Nanobody variants against peptidase M56 from Paenibacillus

Target sequence: MSINNIPLSKNITEIDLTAYKKNPDFNDKHTKDADHRYFENFLIVYSSSGEIMKLQTLSESEFSSISGHKLQKLEDVKNKLGNHFVDQSYDSAQSLNAIVYYDKINRTKASFVYPHNNKQDQIVVWTILEKY

Starting nanobody, numbered sequentially along the chain: EVQLVESGGGVVQPGGSLRLSCAASGSILKNNVMAWYRQAPGKQRELVALITSSGLTSSADSVKGRFTISRVNAKDTVYLQMNSLRPEDTALYYCYMLQFVEAGYVVYWGQGTLVTVSS

All structures and binding effects described here are computed predictions rather than measurements.

Variant 1. In terms of predicted binding, Val107 to Ile is neither a gain nor a loss relative to the starting design. Either branched side chain at this CDR3 position rests against target Gln94, so the extra carbon finds no new partner. The start remains the working design.

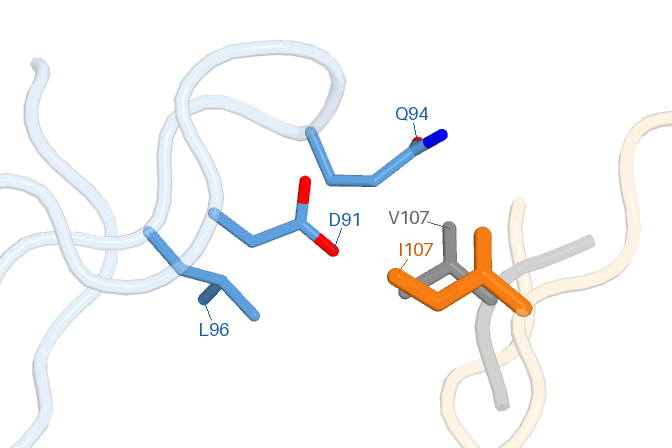
Val107 to Ile near target Asp91, Gln94 and Leu96, with the old side chain gray, the new one orange and target residues blue. Here and below, any dashes link polar atoms that lie close in one sampled model; the discussion ignores those that don't recur across predictions.

Variant 2. Predicted binding is examined for Asn31 to Asp with Thr57 to Glu, and the result is parity with the working design. In CDR1, Asp31 gives up a hydrogen bond to the backbone of target Leu58 and lies against target Ser59. In CDR2, Thr57 only grazes target Ile123, and Glu57 makes no lasting contact. Neither substitution is kept.

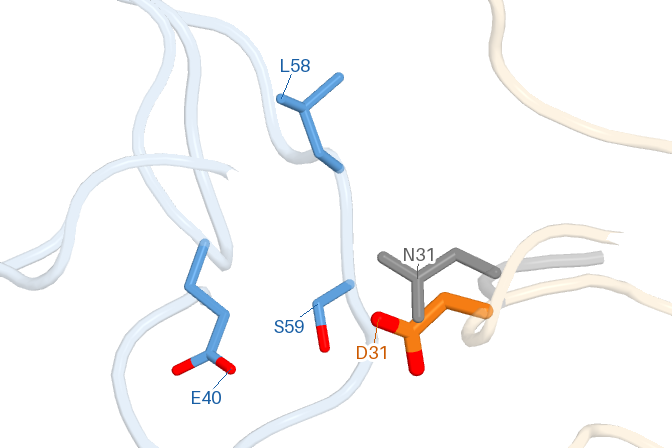
Asn31 to Asp, with target Glu40, Leu58 and Ser59.

Variant 3. Lys30 to Tyr, Thr52 to Asn and Phe100 to Val are computed against the working design, and the outcome is flat for binding. Tyr30 trades a salt bridge with target Glu40 for packing against Glu40 and Pro24 and a backbone hydrogen bond to Asp25. Asn52 still touches target Glu60 but no longer hydrogen-bonds to it. Val100 keeps target Trp126, exchanging Leu58 and Val125 for Phe26. The nanobody also shifts on the target, and gains and losses may cancel. The set is dropped.

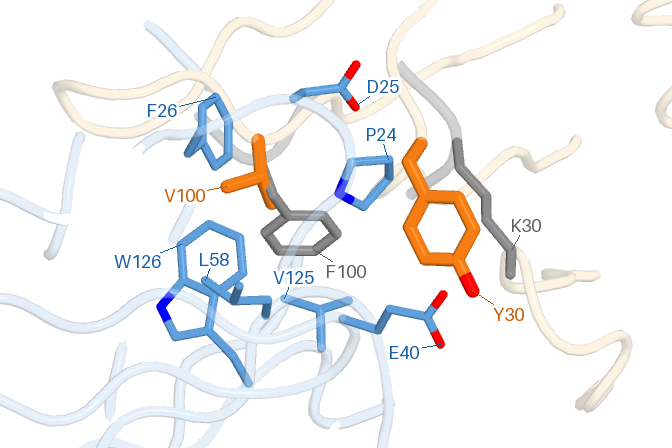
Phe100 to Val and Lys30 to Tyr, with target Pro24, Asp25, Phe26, Glu40 and Trp126.

Variant 4. The Ser54 to Asn variant is assessed next, and its predicted binding is on par with the working design. Hydroxyl and amide can both donate a hydrogen bond, and each of these CDR2 residues forms one with target Glu60. Asparagine's added packing there brings no evident benefit, so serine stays.

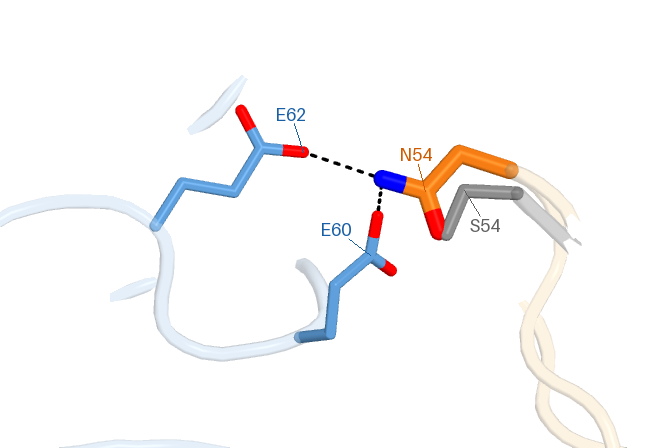
Ser54 to Asn, with target Glu60 and Glu62.

Variant 5. In terms of predicted binding, Glu102 to Gln is an improvement over the working design. This CDR3 residue still sits against target Phe26 and Tyr38, hydrogen-bonds to the Asn27 backbone and bonds to Tyr38 through its own backbone. It now also touches target Lys29. A neutral amide of the same length may be cheaper to shield from water beside aromatic rings than a carboxylate. Gln102 enters the working design.

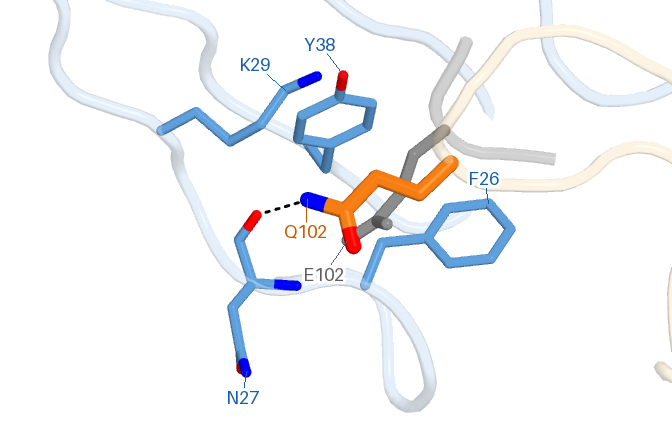
Glu102 to Gln, with target Phe26, Asn27, Lys29 and Tyr38.

Variant 6. For Phe100 to Met, the computed result is binding level with the working design. In CDR3, Phe100 touches target Leu58 and Trp126, whereas methionine holds only Trp126, and Gln102 loses target Lys29. An aromatic ring appears dispensable here, but the substitution is not adopted.

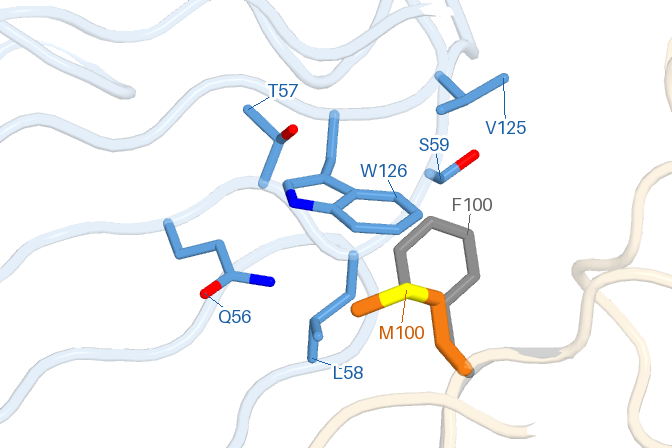
Phe100 to Met, with target Leu58, Val125 and Trp126.

Variant 7. Computing Ser54 to Tyr, Ser58 to Lys and Gln102 to Asn against the working design gives a negative outcome for binding. Tyr54 lies against target Ser59 and Glu60 without serine's hydrogen bond. Lys58 retains the bond to the backbone of target Asp121, but binder Lys64 loses its salt bridge to that residue. The shorter Asn102 keeps target Phe26 and Tyr38 while losing Lys29 and its hydrogen bonds. Any of these losses could contribute, and all three substitutions are discarded.

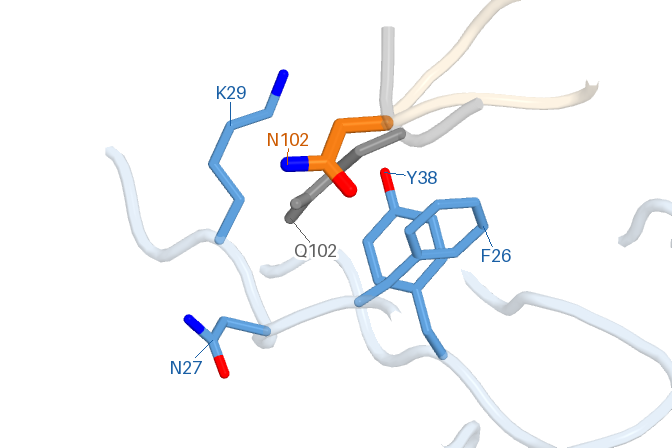
Gln102 to Asn, with target Phe26, Asn27, Lys29 and Tyr38.

Variant 8. Leu50 to His with Leu56 to Ile, both in CDR2, is predicted to bind far more weakly than the working design. His50 meets the same target residues as leucine, Pro115 and Ile123, but brings a polar ring to a nonpolar patch. Leu56 nestles against target Gln72 and Ile123, which the differently branched Ile56 only brushes. Binder Tyr96 also loses its bond to the target Gln94 backbone. Poorer hydrophobic fit is plausible, though the two effects cannot be separated. Both leucines stay.

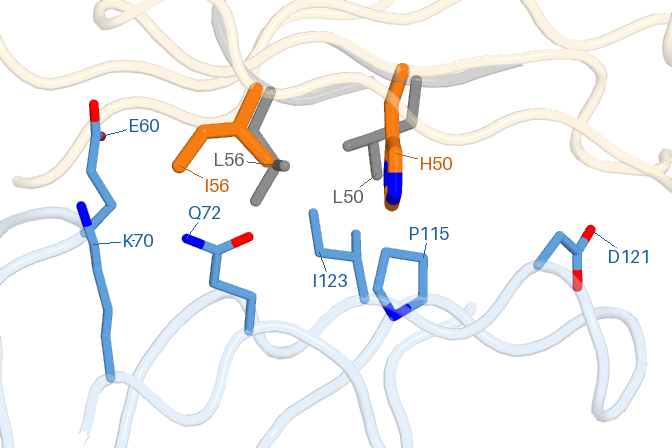
Leu50 to His and Leu56 to Ile, with target Gln72, Pro115 and Ile123.

Variant 9. In terms of predicted binding, Gln102 to Val is a step backward from the working design. Valine touches only target Phe26, giving up Lys29, Tyr38 and the hydrogen bonding. This lone substitution suggests that the position needs reach and a polar tip, so glutamine stays.

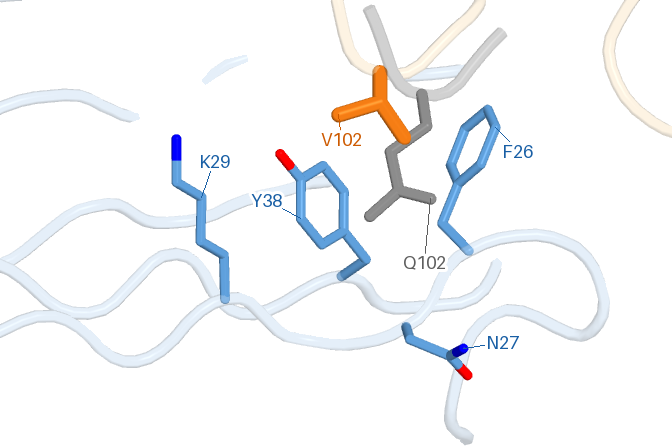
Gln102 to Val, with target Phe26, Asn27, Lys29 and Tyr38.

Variant 10. Binding is modelled for Ser54 to Lys with Tyr105 to Asp, and the result is a loss relative to the working design. Lys54 exchanges the hydrogen bond to target Glu60 for a salt bridge with Glu62. In CDR3, Tyr105 lies among target Tyr90, Asp91, Leu96 and Trp126 and hydrogen-bonds to Asp91. Aspartate bonds to Tyr90 and Trp126 instead and loses Asp91. A negative charge may be poorly suited to this largely hydrophobic site beside an acid, though Lys54 could share the cost. Neither is kept.

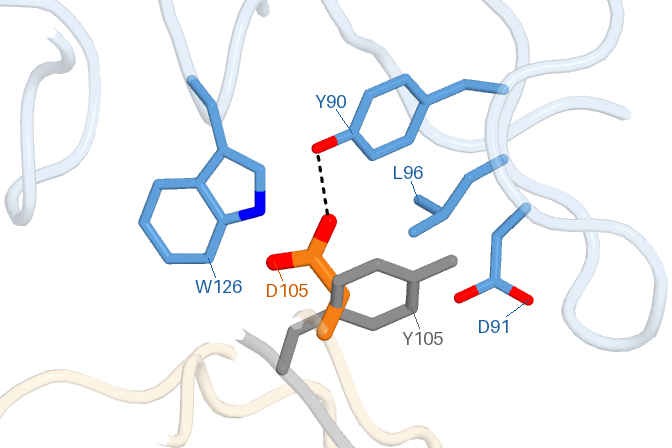
Tyr105 to Asp, with target Tyr90, Asp91, Leu96 and Trp126.

Variant 11. Leu29 to Arg, Thr52 to Tyr and Gln102 to Ile are computed against the working design, with a strongly negative outcome for binding. Arg29 keeps leucine's partners, target Asp25 and Phe26. Tyr52 loses the hydrogen bond to target Glu60 and reaches Ser59, Ile123 and the Val124 backbone, while binder Leu50 and Leu56 lose target Pro115 and Ile123, respectively, perhaps through crowding. Ile102, like valine, holds only target Phe26 and probably contributes to the drop. The set is rejected.

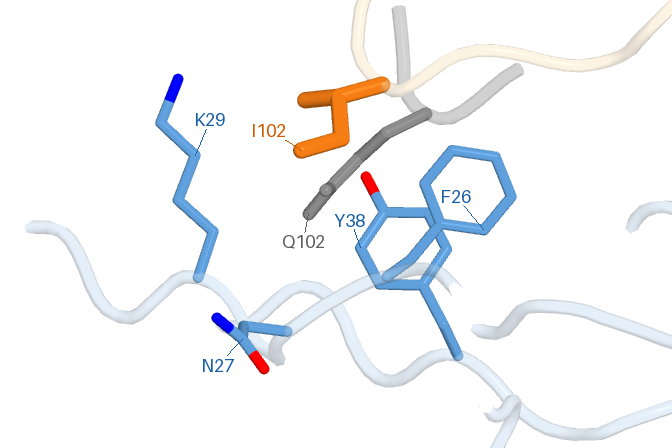
Gln102 to Ile, with target Phe26, Asn27, Lys29 and Tyr38.

Variant 12. Tyr105 to Thr is assessed alone, and its predicted binding is weaker than that of the working design. Threonine retains target Trp126 and gains a backbone hydrogen bond to Gln94, but loses Tyr90, Asp91 and Leu96. Binder Gln102 also sheds some contacts. The large ring seems necessary to fill this site and deliver a hydroxyl to target Asp91, so tyrosine stays.

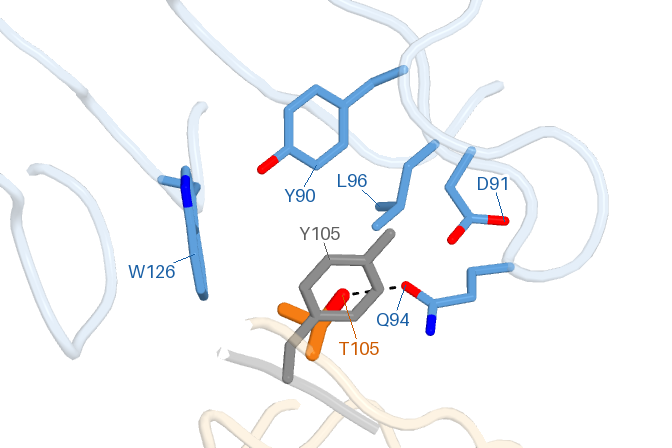
Tyr105 to Thr, with target Tyr90, Asp91, Gln94, Leu96 and Trp126.

Variant 13. In terms of predicted binding, Asn32 to Leu with Phe100 to Met improves on the working design. In CDR1, Asn32 has no consistent partner, whereas leucine reaches target Ser59 and Trp126. Met100 keeps target Leu58 and Trp126 and adds Phe26, and the backbone of binder Ser54 gains a bond to target Glu60. Since Met100 alone is neutral in variant 6, the gain likely comes from Leu32 or from the pair jointly covering the hydrophobic surface around target Trp126. Both are carried forward.

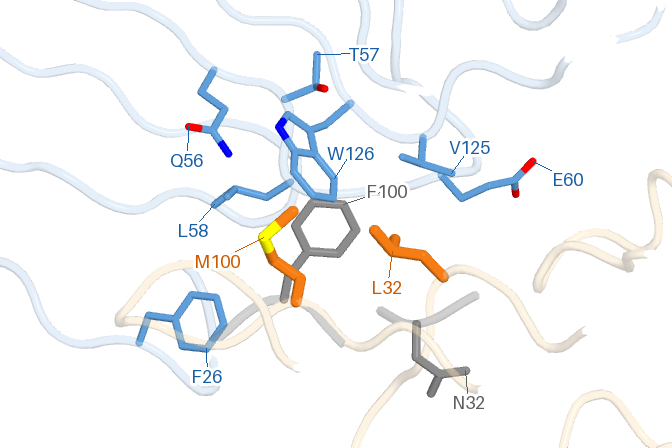
Phe100 to Met and Asn32 to Leu, with target Phe26, Leu58, Val125 and Trp126.

Variant 14. For Thr52 to Trp with Met100 to Gln, the predicted result is a large loss of binding relative to the working design. Trp52 spreads onto target Ile123 and Val125 but forfeits the Glu60 hydrogen bond. Polar Gln100 keeps only target Leu58, leaving Phe26 and Trp126. Excess bulk at 52, lost hydrophobic cover at 100, or both may be responsible. Neither is kept.

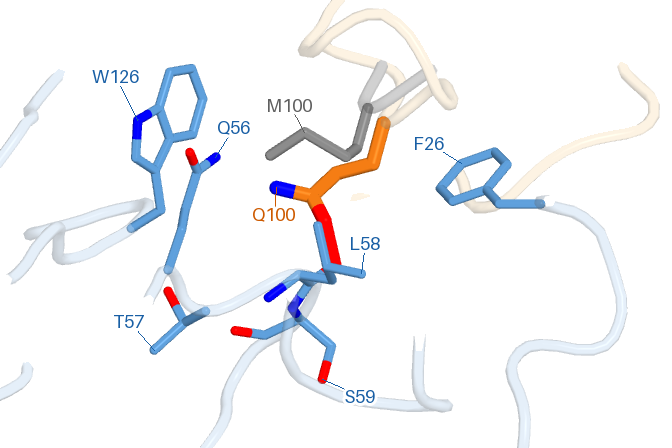
Met100 to Gln, with target Phe26, Leu58 and Trp126.

Variant 15. Val33 to Ile is computed against the working design, and the outcome is flat for binding. The longer CDR1 side chain turns a glancing contact with target Val125 into a steady one, and framework Tyr37 and Trp109 gain contacts with target Ser95. These additions do not register in the outcome, and valine stays.

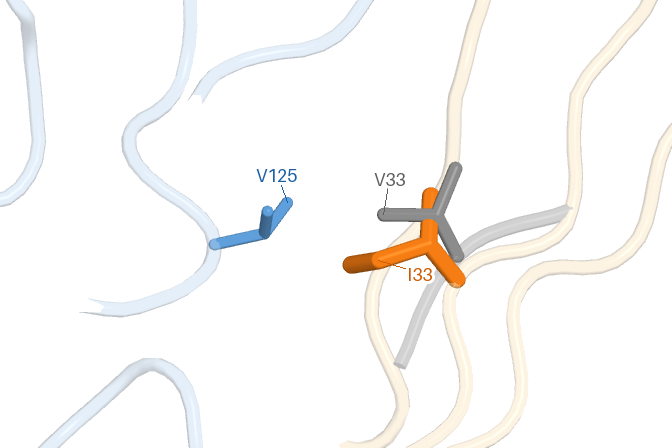
Val33 to Ile, with target Val125.

Variant 16. The variant combining Leu32 to Ile, Leu50 to Phe and Ser53 to Arg is predicted to bind more weakly than the working design. Ile32 leaves target Ser59 and Trp126 for Val125, and Phe50 adds target Pro115 to Ile123. Arg53 loses serine's hydrogen bond to target Glu60 and, despite its opposite charge, finds no stable partner. The cause is not isolated, and all three are dropped.

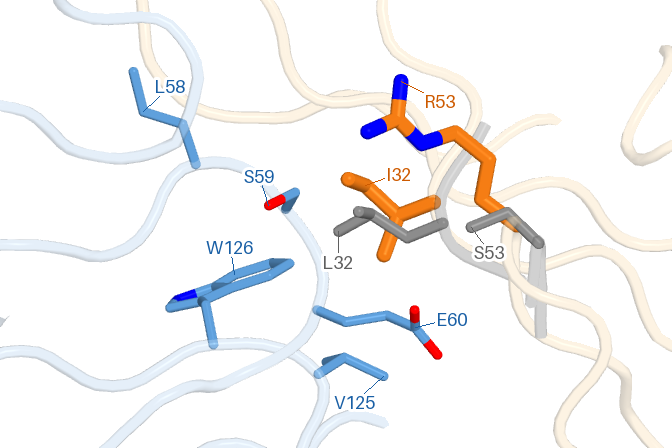
Leu32 to Ile and Ser53 to Arg, with target Ser59, Glu60, Val125 and Trp126.

Variant 17. In terms of predicted binding, Ser53 to Phe leaves the working design neither ahead nor behind. This CDR2 position now hydrogen-bonds to target Glu60 through its backbone, so the serine hydroxyl appears dispensable. The ring gains no packing partner, and binder Leu32 loses target Trp126. The substitution is not kept.

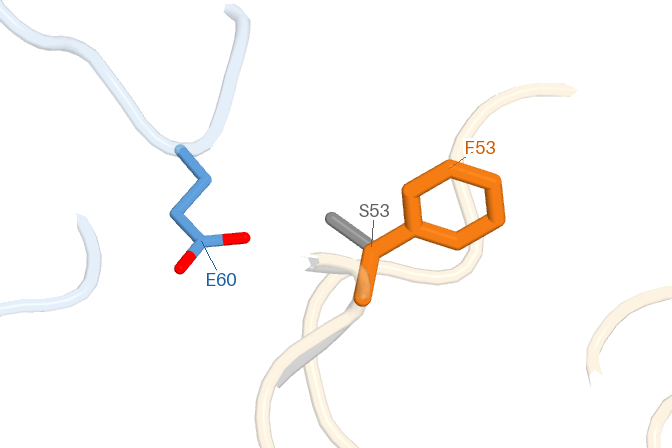
Ser53 to Phe, with target Glu60.

Variant 18. Binding is modelled for Ser53 to Pro, Leu98 to Ile and Ala103 to Pro, and the result is a gain over the working design. Pro53 rests against target Glu60 in place of a hydrogen bond. In CDR3, Ile98 keeps target Val125 and Trp126 but loses Leu96, and Pro103 skims target Lys29 and Tyr38 where alanine has no regular contact. Binder Val33 now meets target Val125. The contacts hardly explain the gain; the prolines may stiffen their loops in a suitable shape, but no substitution is tested alone. All three are kept.

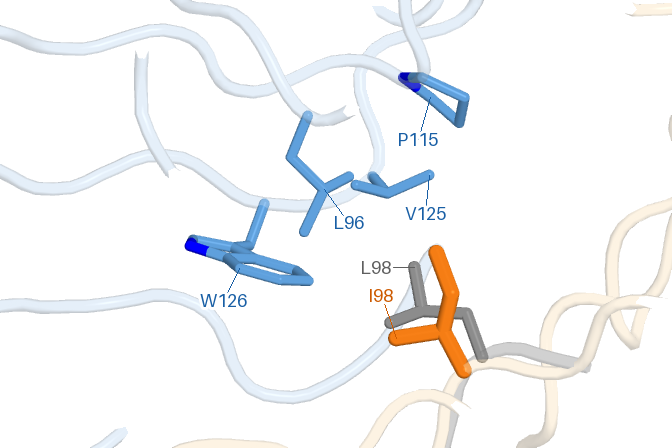
Leu98 to Ile, with target Leu96, Pro115, Val125 and Trp126.

Variant 18 is the best design overall, carrying Leu32, Pro53, Ile98, Met100, Gln102 and Pro103. Its interface is modelled with confidence, and it is predicted to bind far better than the start.

Final sequence: EVQLVESGGGVVQPGGSLRLSCAASGSILKNLVMAWYRQAPGKQRELVALITPSGLTSSADSVKGRFTISRVNAKDTVYLQMNSLRPEDTALYYCYMIQMVQPGYVVYWGQGTLVTVSS

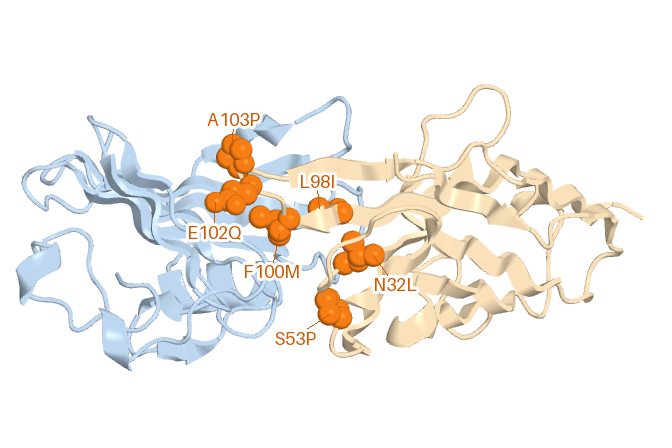
The final complex, with the target pale blue, the binder pale orange and side chains that differ from the start as orange spheres.

The predictions favor a binder that covers target Val125 and Trp126 with hydrophobic side chains, here Val33, Ile98 and Met100. Leu32 accompanies a gain, although it has no steady contact in the final model. On either side of this patch, they favor a long, neutral amide at binder position 102, facing target Phe26, Asn27 and Tyr38, and a tyrosine at 105 that fills the site beside target Tyr90 and Leu96 and bonds to Asp91. These two positions have the clearest support from single substitutions.

In CDR2, the favored arrangement is leucines at 50 and 56 over target Pro115 and Ile123, with small hydrogen-bond donors at 52 and 54 facing target Glu60. Prolines at 53 and 103 are favored as part of a set. Binder Ser58 and Lys64 hold target Asp121, while Tyr96 and Trp109 bond to target Gln94.

The predictions argue against short or branched hydrophobic residues at 102 and small residues at 105. With less certainty, since the evidence comes from combined substitutions, they also disfavor bulky aromatics at 52, glutamine at 100 and replacing the CDR2 leucines. Extra contacts alone, as at 33 and 54, are not enough to improve predicted binding.